The starting design is a 116-residue nanobody set against a Knr4/Smi1-like domain-containing protein from Leptospira interrogans, with all three CDRs touching the target.

Target sequence: MNITNIFKNVWTIQPGTNLNTIQKIESIFKVTFPEDYKQILLWSNGGEGKVGNRYLSLWKIEELVQFNEDYQIKKYIPEIVSIGTDGGEFCYAFDYRNNSNIPNFIEVPLGDLDSNSIVTLGDKMTLVLQTWIHF

Starting nanobody: QVQLVESGGGLVQPRGSLRLSCAASGFTISYFIMSWYRQAPGKEREMVSTIGRYGSYTNYSDSVKGRFTISRDNAKNTVYLHMNSLKPEDTAVYYCNANRLRGGPWGQGTQVTVSS

This is the structural model for those sequences.
């Protein structure tokens, strides 16, 4: 799948990162990030835009550790790794509660960081983003 | 220590213009999405405008589209709201907000009054 089609003309493109930097952050969280997310990071390390009718702000890979602490994700739901926000009340994250290598893509309200408040969006981030464009 | 200070409000005639400023201290706005809200007497606080971290994404409520422009200057740690074609219904206290954890912080706001 061509990742750039999801973000065509809507994304504030940033310089891409590299695999070594991604692997360092993976080892800190003790997880494997999904391949589609890694391809996004290699193309644009973070960024923002309106994908369909939803605003998406993705953090730089180097910001993940600090922002998961600043948004209190690590404190309340340490088994997820937040990667960005909707610019409002929700963060978007990978849910590793069942498998450190194969997460679901989720949203959770920043005002109610509780595993019972997690909404699973799908098992592939880019497929979920495509549904935002087409629906 | 974390503080947002709004300024630039005042009394203005209809169809006039104002520029609001929101200066942040104790944190760096470049990490955060920034928003303007307003609250008229007896009404709920409502979103006016939002700007993304990089300044390229902006959003406006329908009531202000085409008249207001949000901008940011990360080097000055400041967000602006340029208000043109002001109407009496724009009368409110205007607040900025960094989309930080759990709804804060808020400043005291700046009063905008559009007279007849």

Numbering runs sequentially along each chain, not by an antibody scheme. In CDR1, Y31 rests on target F67, and I33 on target Y55 and G87. CDR2 lies around target E48, with R53 forming a salt bridge to target E63. In CDR3, N99 hydrogen bonds to target Y71, G87 and G88, while L101 meets target D70. The structures are computed rather than measured, so read every binding effect as a prediction. Each variant is made from, and compared with, the best design so far, called the reference.

## Variant 1: position 54

The mutation is Y to N at position 54, where tyrosine covers target T12, Q14, G47 and E48 and its backbone hydrogen bonds to E48. This is predicted to be a worse binder. No reliable pose emerges, but asparagine may be too small to cover that patch.

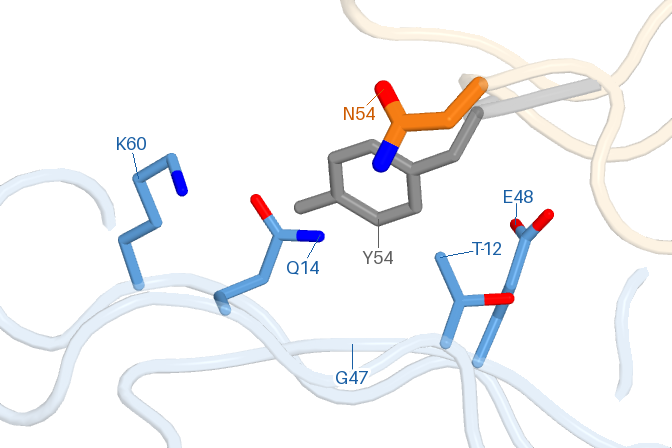
Y to N at position 54, overlaid on the earlier pose, with the old side chain gray, the new one orange, and target T12, Q14, G47, E48 and K60 blue. Throughout, dashed lines are the polar contacts of just the one model drawn; the text follows the consensus of the predictions, so the two can differ.

## Variant 2: positions 31 and 57

Y to M at position 31 and Y to K at position 57 replace rings lying against target F67 and Y55, respectively. Afterward, the nanobody is predicted to bind more loosely. Its placement is uncertain, and either lost ring could be responsible.

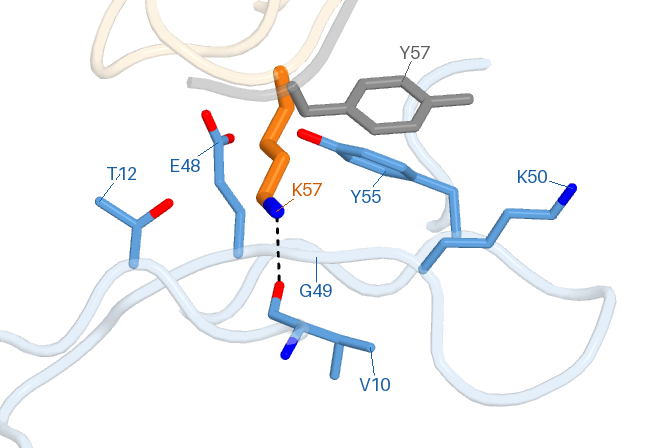
Y to K at position 57, with target T12, E48, K50 and Y55.

## Variant 3: position 54

Y to Q at position 54 swaps the ring over target Q14 and G47 for an amide. As modeled, it looks like a worse binder than the reference. There is no dependable pose, but glutamine's extra reach over asparagine apparently cannot replace an aromatic face.

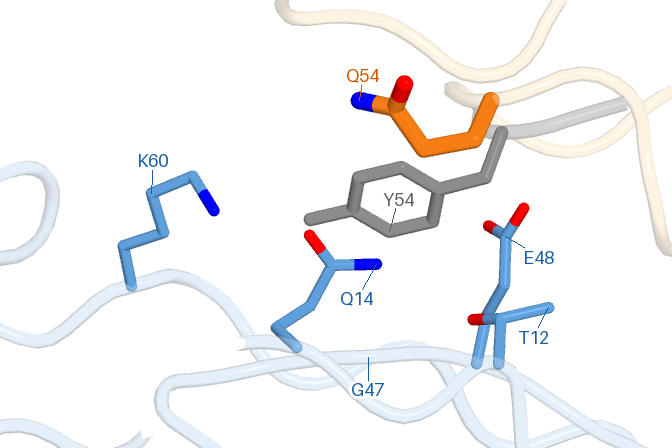
Y to Q at position 54, with target T12, Q14, G47 and E48.

## Variant 4: positions 31 and 56

Y to L at position 31 changes a contact with target F67, and S to T at position 56 changes a hydrogen bond partner of target T12. Predicted binding improves, and this becomes the reference. L31 only grazes target E63 and F67, while T56 bonds to both target T12 and E48. Threonine's branching may orient its hydroxyl better, though neither mutation is tested alone.

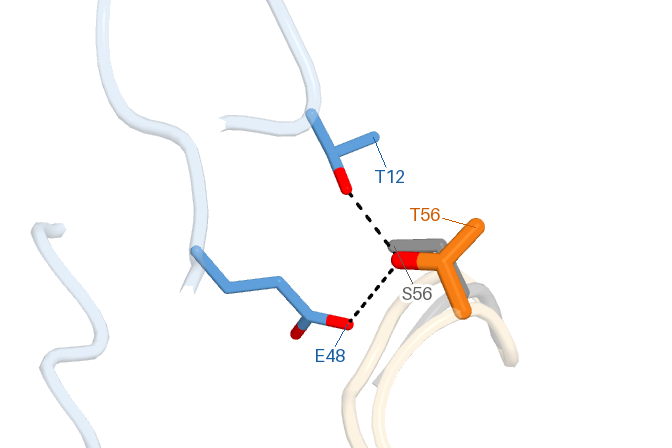
S to T at position 56, with target T12 and E48.

## Variant 5: positions 32 and 101

F to I at position 32 removes a ring from target F67, while L to Y at position 101 replaces a leucine against target D70 and Y71. The result is expected to be a worse binder. Neither new residue keeps a consistent target contact, which seems to outweigh binder N99's gains at target G88.

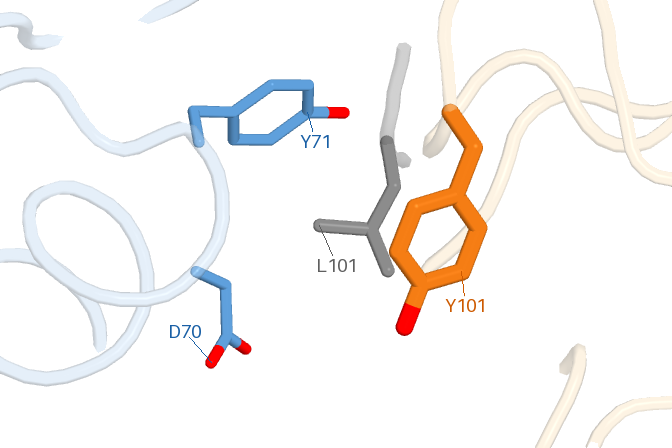
L to Y at position 101, with target D70 and Y71.

## Variant 6: position 32

F to Y at position 32 adds a hydroxyl to the ring on target F67. With it, the nanobody is predicted to bind tighter, and the mutation is kept. Y32 stays on F67 and hydrogen bonds to target D70, suggesting that tyrosine suits a helix presenting an aromatic and an acid one turn apart.

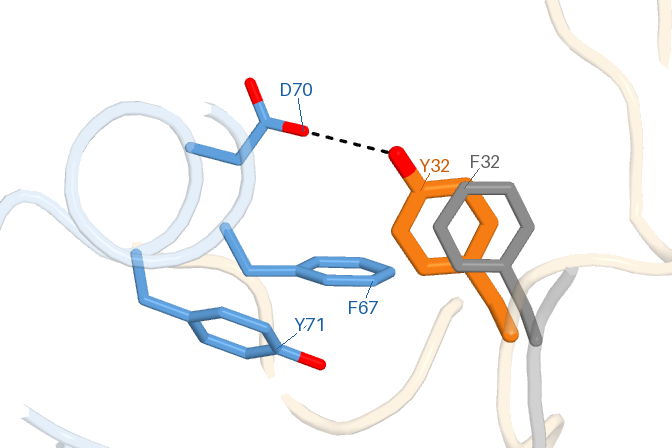
F to Y at position 32, with target F67, D70 and Y71.

## Variant 7: positions 33, 50 and 99

This combines I to N at position 33, T to R at position 50 and N to M at position 99. In the reference, I33 sits on target Y55 and G87, T50 skims G87, and N99 leans on target Y71. The modeled variant looks like a better binder and becomes the reference.

N33 hydrogen bonds to target Y55, S57 and T85. R50 forms a salt bridge with target E89, M99 lies against target G88 and E89, and the binder's framework Y37 also bonds to E89. Better pairing of these polar groups plausibly helps, but the credit belongs to the set.

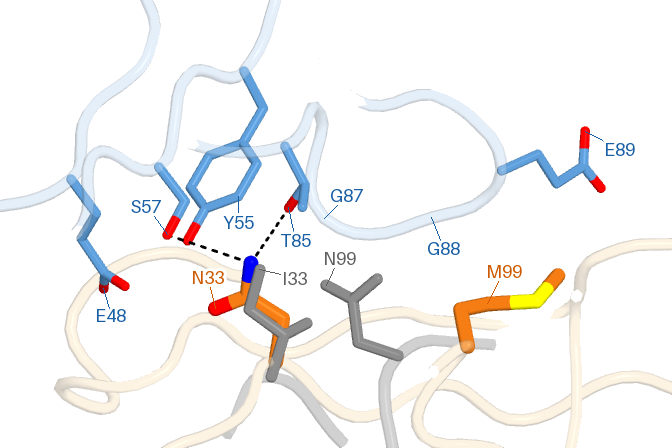
I to N at position 33 and N to M at position 99, with target Y55, S57, T85, G88 and E89.

## Variant 8: positions 35, 52 and 55

The mutations are S to L at position 35, G to W at position 52 and G to Y at position 55. S35 brushes target G87, both glycines brush target E48, and G52 also skims target Y55. Predicted binding deteriorates. W52 spreads over target E48, Y55, S57, D86 and G87, while the other two remain peripheral. Binder N33 loses its bonds to target S57 and T85, so the bulk may disturb that polar network.

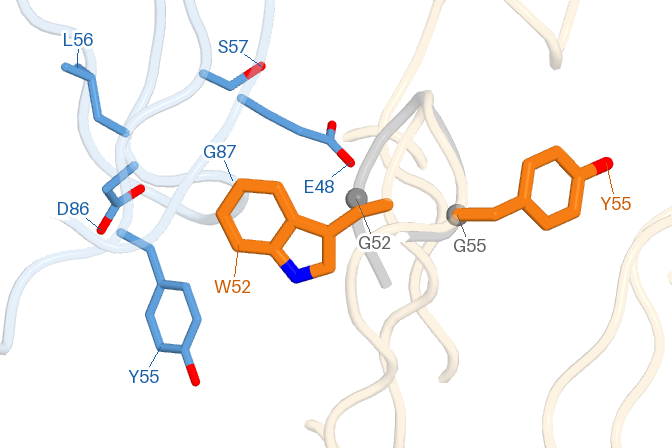
G to W at position 52 and G to Y at position 55, with target E48, Y55, S57, D86 and G87.

## Variant 9: position 101

L to N at position 101 replaces a leucine now resting on target Q72. This is predicted to be a better binder, and it is carried forward. N101 hydrogen bonds to Q72, whose amide presumably prefers a polar partner to a hydrocarbon.

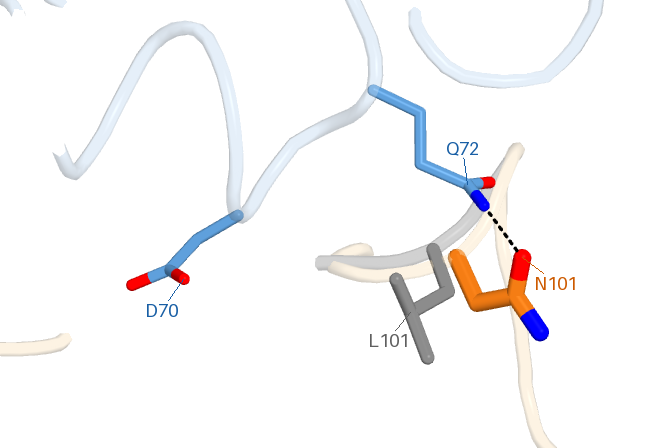
L to N at position 101, with target D70 and Q72.

## Variant 10: positions 54 and 103

Y to N at position 54, over target Q14 and G47, comes with G to L at position 103, where glycine lightly touches target L110 and G111. After both, the nanobody is expected to bind far more loosely. It cannot be placed reliably. The first mutation was already unfavorable alone, and the leucine's share is unknown.

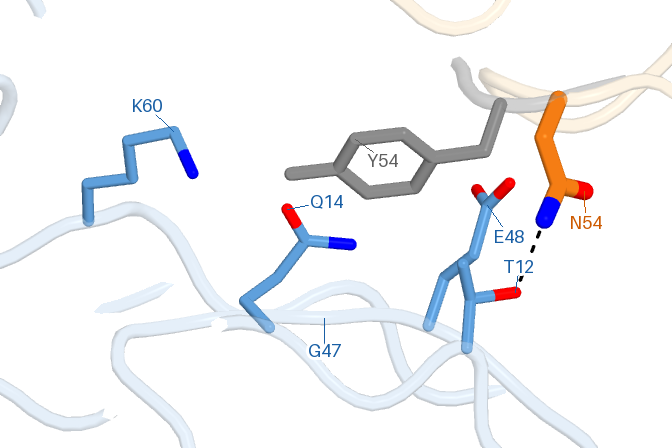
Y to N at position 54, with target T12, Q14, G47 and E48.

## Variant 11: positions 31, 53 and 103

Here L to R at position 31 joins R to L at position 53 and G to L at position 103. L31 rests on target F67, R53 pairs with target E63 near the like-charged K60, and G103 skims target L110 and G111. As modeled, the variant looks like a far worse binder than the reference.

R31 forms a salt bridge with target D70, but binder Y32 loses its bond there. L53 meets target F67 without the E63 bridge, L103 grazes target Q72, and binder Y37 releases target E89. The lost polar pairings may outweigh the new contacts.

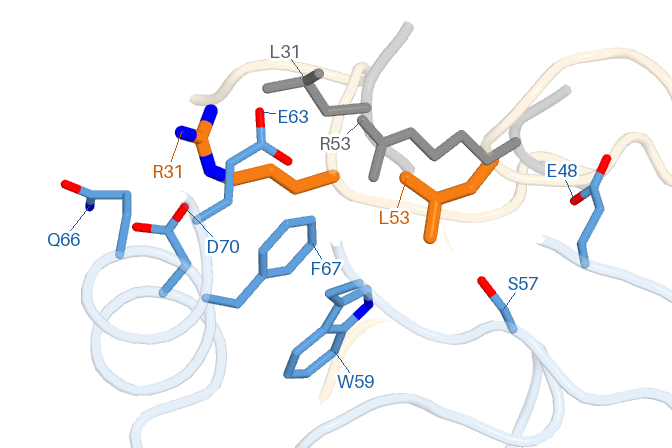
R to L at position 53 and L to R at position 31, with target E63, Q66, F67 and D70.

## Variant 12: positions 52 and 102

G to E at position 52 adds an acid beside target E48 and Y55, and R to V at position 102 shortens a residue lying on target Y76. Predicted binding deteriorates sharply. Without a trustworthy pose, crowding, repulsion from E48 and lost Y76 packing are only candidate causes.

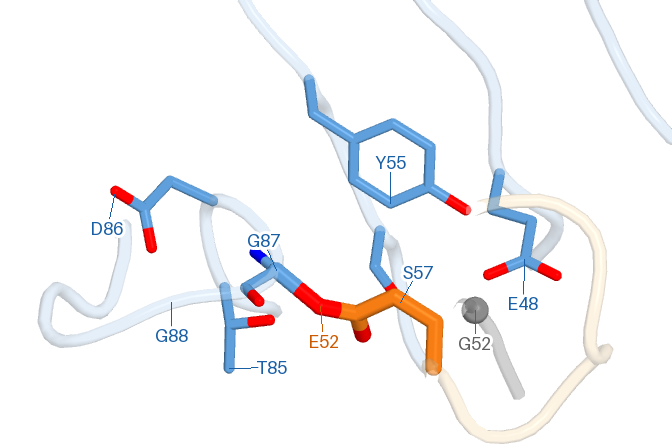
G to E at position 52, with target E48, Y55, S57 and D86.

## Variant 13: position 54

Y to K at position 54 puts a flexible cation where the ring covers target T12, Q14, G47 and E48. This is predicted to be a far worse binder. K54 offers only a hydrogen bond to Q14, and binder N101 loses its bond to target Q72. Charge seems a poor substitute for broad packing, even near E48.

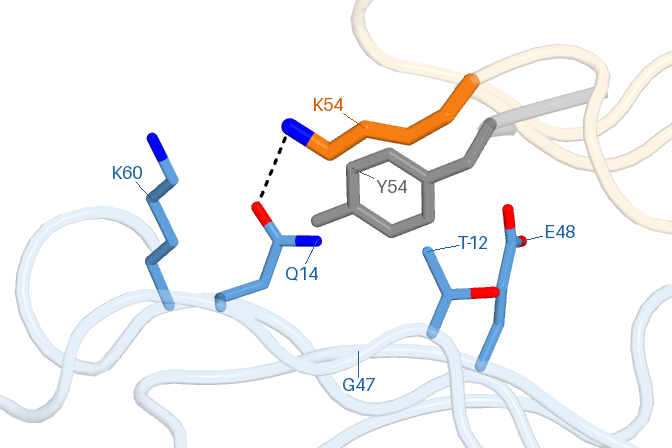
Y to K at position 54, with target T12, Q14, E48 and K60.

## Variant 14: positions 29 and 54

I to V at position 29 alters a residue with no stable target contact, and Y to W at position 54 changes the ring over target Q14 and G47. After these, the nanobody is expected to bind tighter, and both are kept.

W54 covers target Q14, G46, G47, E48 and K60 and hydrogen bonds to the backbones of target G47 and L58. A backbone bond to target E48 shifts from binder R53 to G55. V29 still makes no lasting contact, so the broader indole is the likelier cause, though it is not isolated.

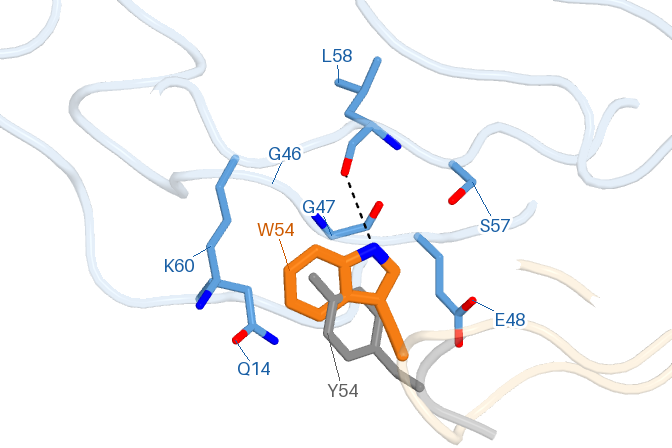
Y to W at position 54, with target Q14, G46, G47, E48, L58 and K60.

## Variant 15: position 103

G to D at position 103 replaces a glycine now bonded, backbone to backbone, with target L110. The modeled variant looks like a worse binder than the reference. D103 instead hydrogen bonds to target Q72 and Y76 and forms a salt bridge with target K75. Meanwhile, binder N33 and W54 lose their bonds to target T85 and L58, suggesting a costly shift in seating.

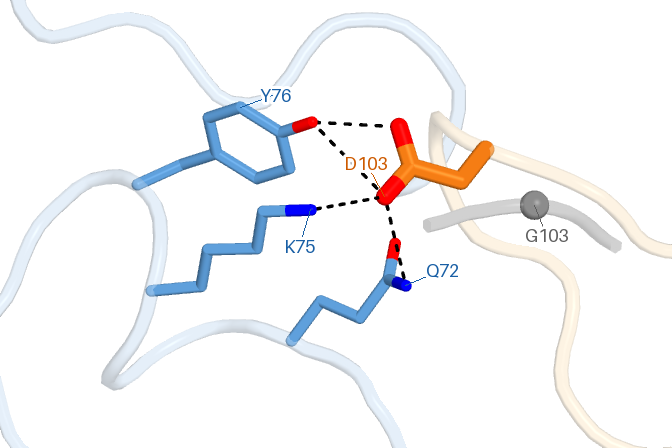
G to D at position 103, with the old binder overlaid on the new pose beside target Q72, K75 and Y76.

## Variant 16: position 54

W to M at position 54 replaces the indole lying between target Q14 and K60. Relative to the reference, predicted binding weakens. M54 touches target T12, Q14, G47 and E48, much as tyrosine did, but lacks tryptophan's bonds to target G47 and L58. Hydrophobicity alone appears insufficient.

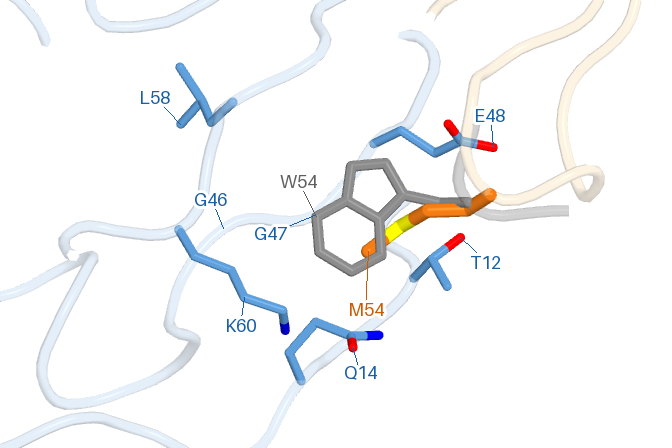
W to M at position 54, with target Q14, G47, E48, L58 and K60.

## The final design and what the target wants

Variant 14 is the overall best, predicted to bind far better than the start through a confidently modeled interface. It carries the mutations from variants 4, 6, 7, 9 and 14.

Final nanobody: QVQLVESGGGLVQPRGSLRLSCAASGFTVSLYNMSWYRQAPGKEREMVSRIGRWGTYTNYSDSVKGRFTISRDNAKNTVYLHMNSLKPEDTAVYYCNAMRNRGGPWGQGTQVTVSS

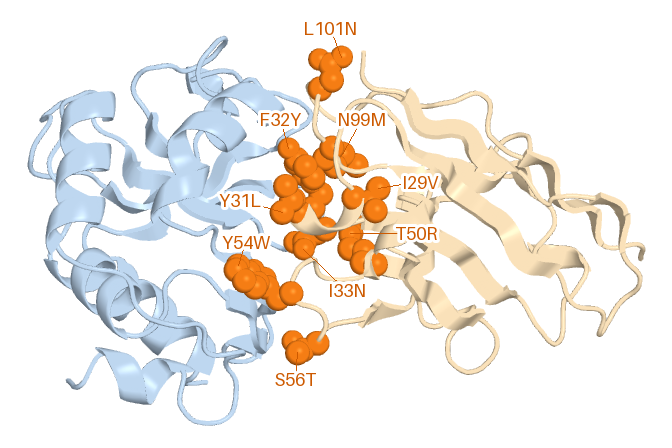
The final complex, with the target pale blue, the binder pale orange and side chains that differ from the start as orange spheres.

The predictions favor a large aromatic at binder position 54, preferably tryptophan, over target G46 and G47. They also favor tyrosine at 32 for target F67 and D70, and asparagine at 101 for target Q72. With support only from combined mutations, they favor N33 for the hydroxyls of target S57 and T85, R50 and M99 around target E89, and T56 between target T12 and E48.

The models also suggest keeping binder R53 against target E63, Y57 on target Y55 and R102 on target Y76. They argue against nonaromatic residues at 54 and against replacing the glycines at 52 and 103, since every variant with a bulky or acidic residue at either is predicted to bind worse, even when it adds contacts.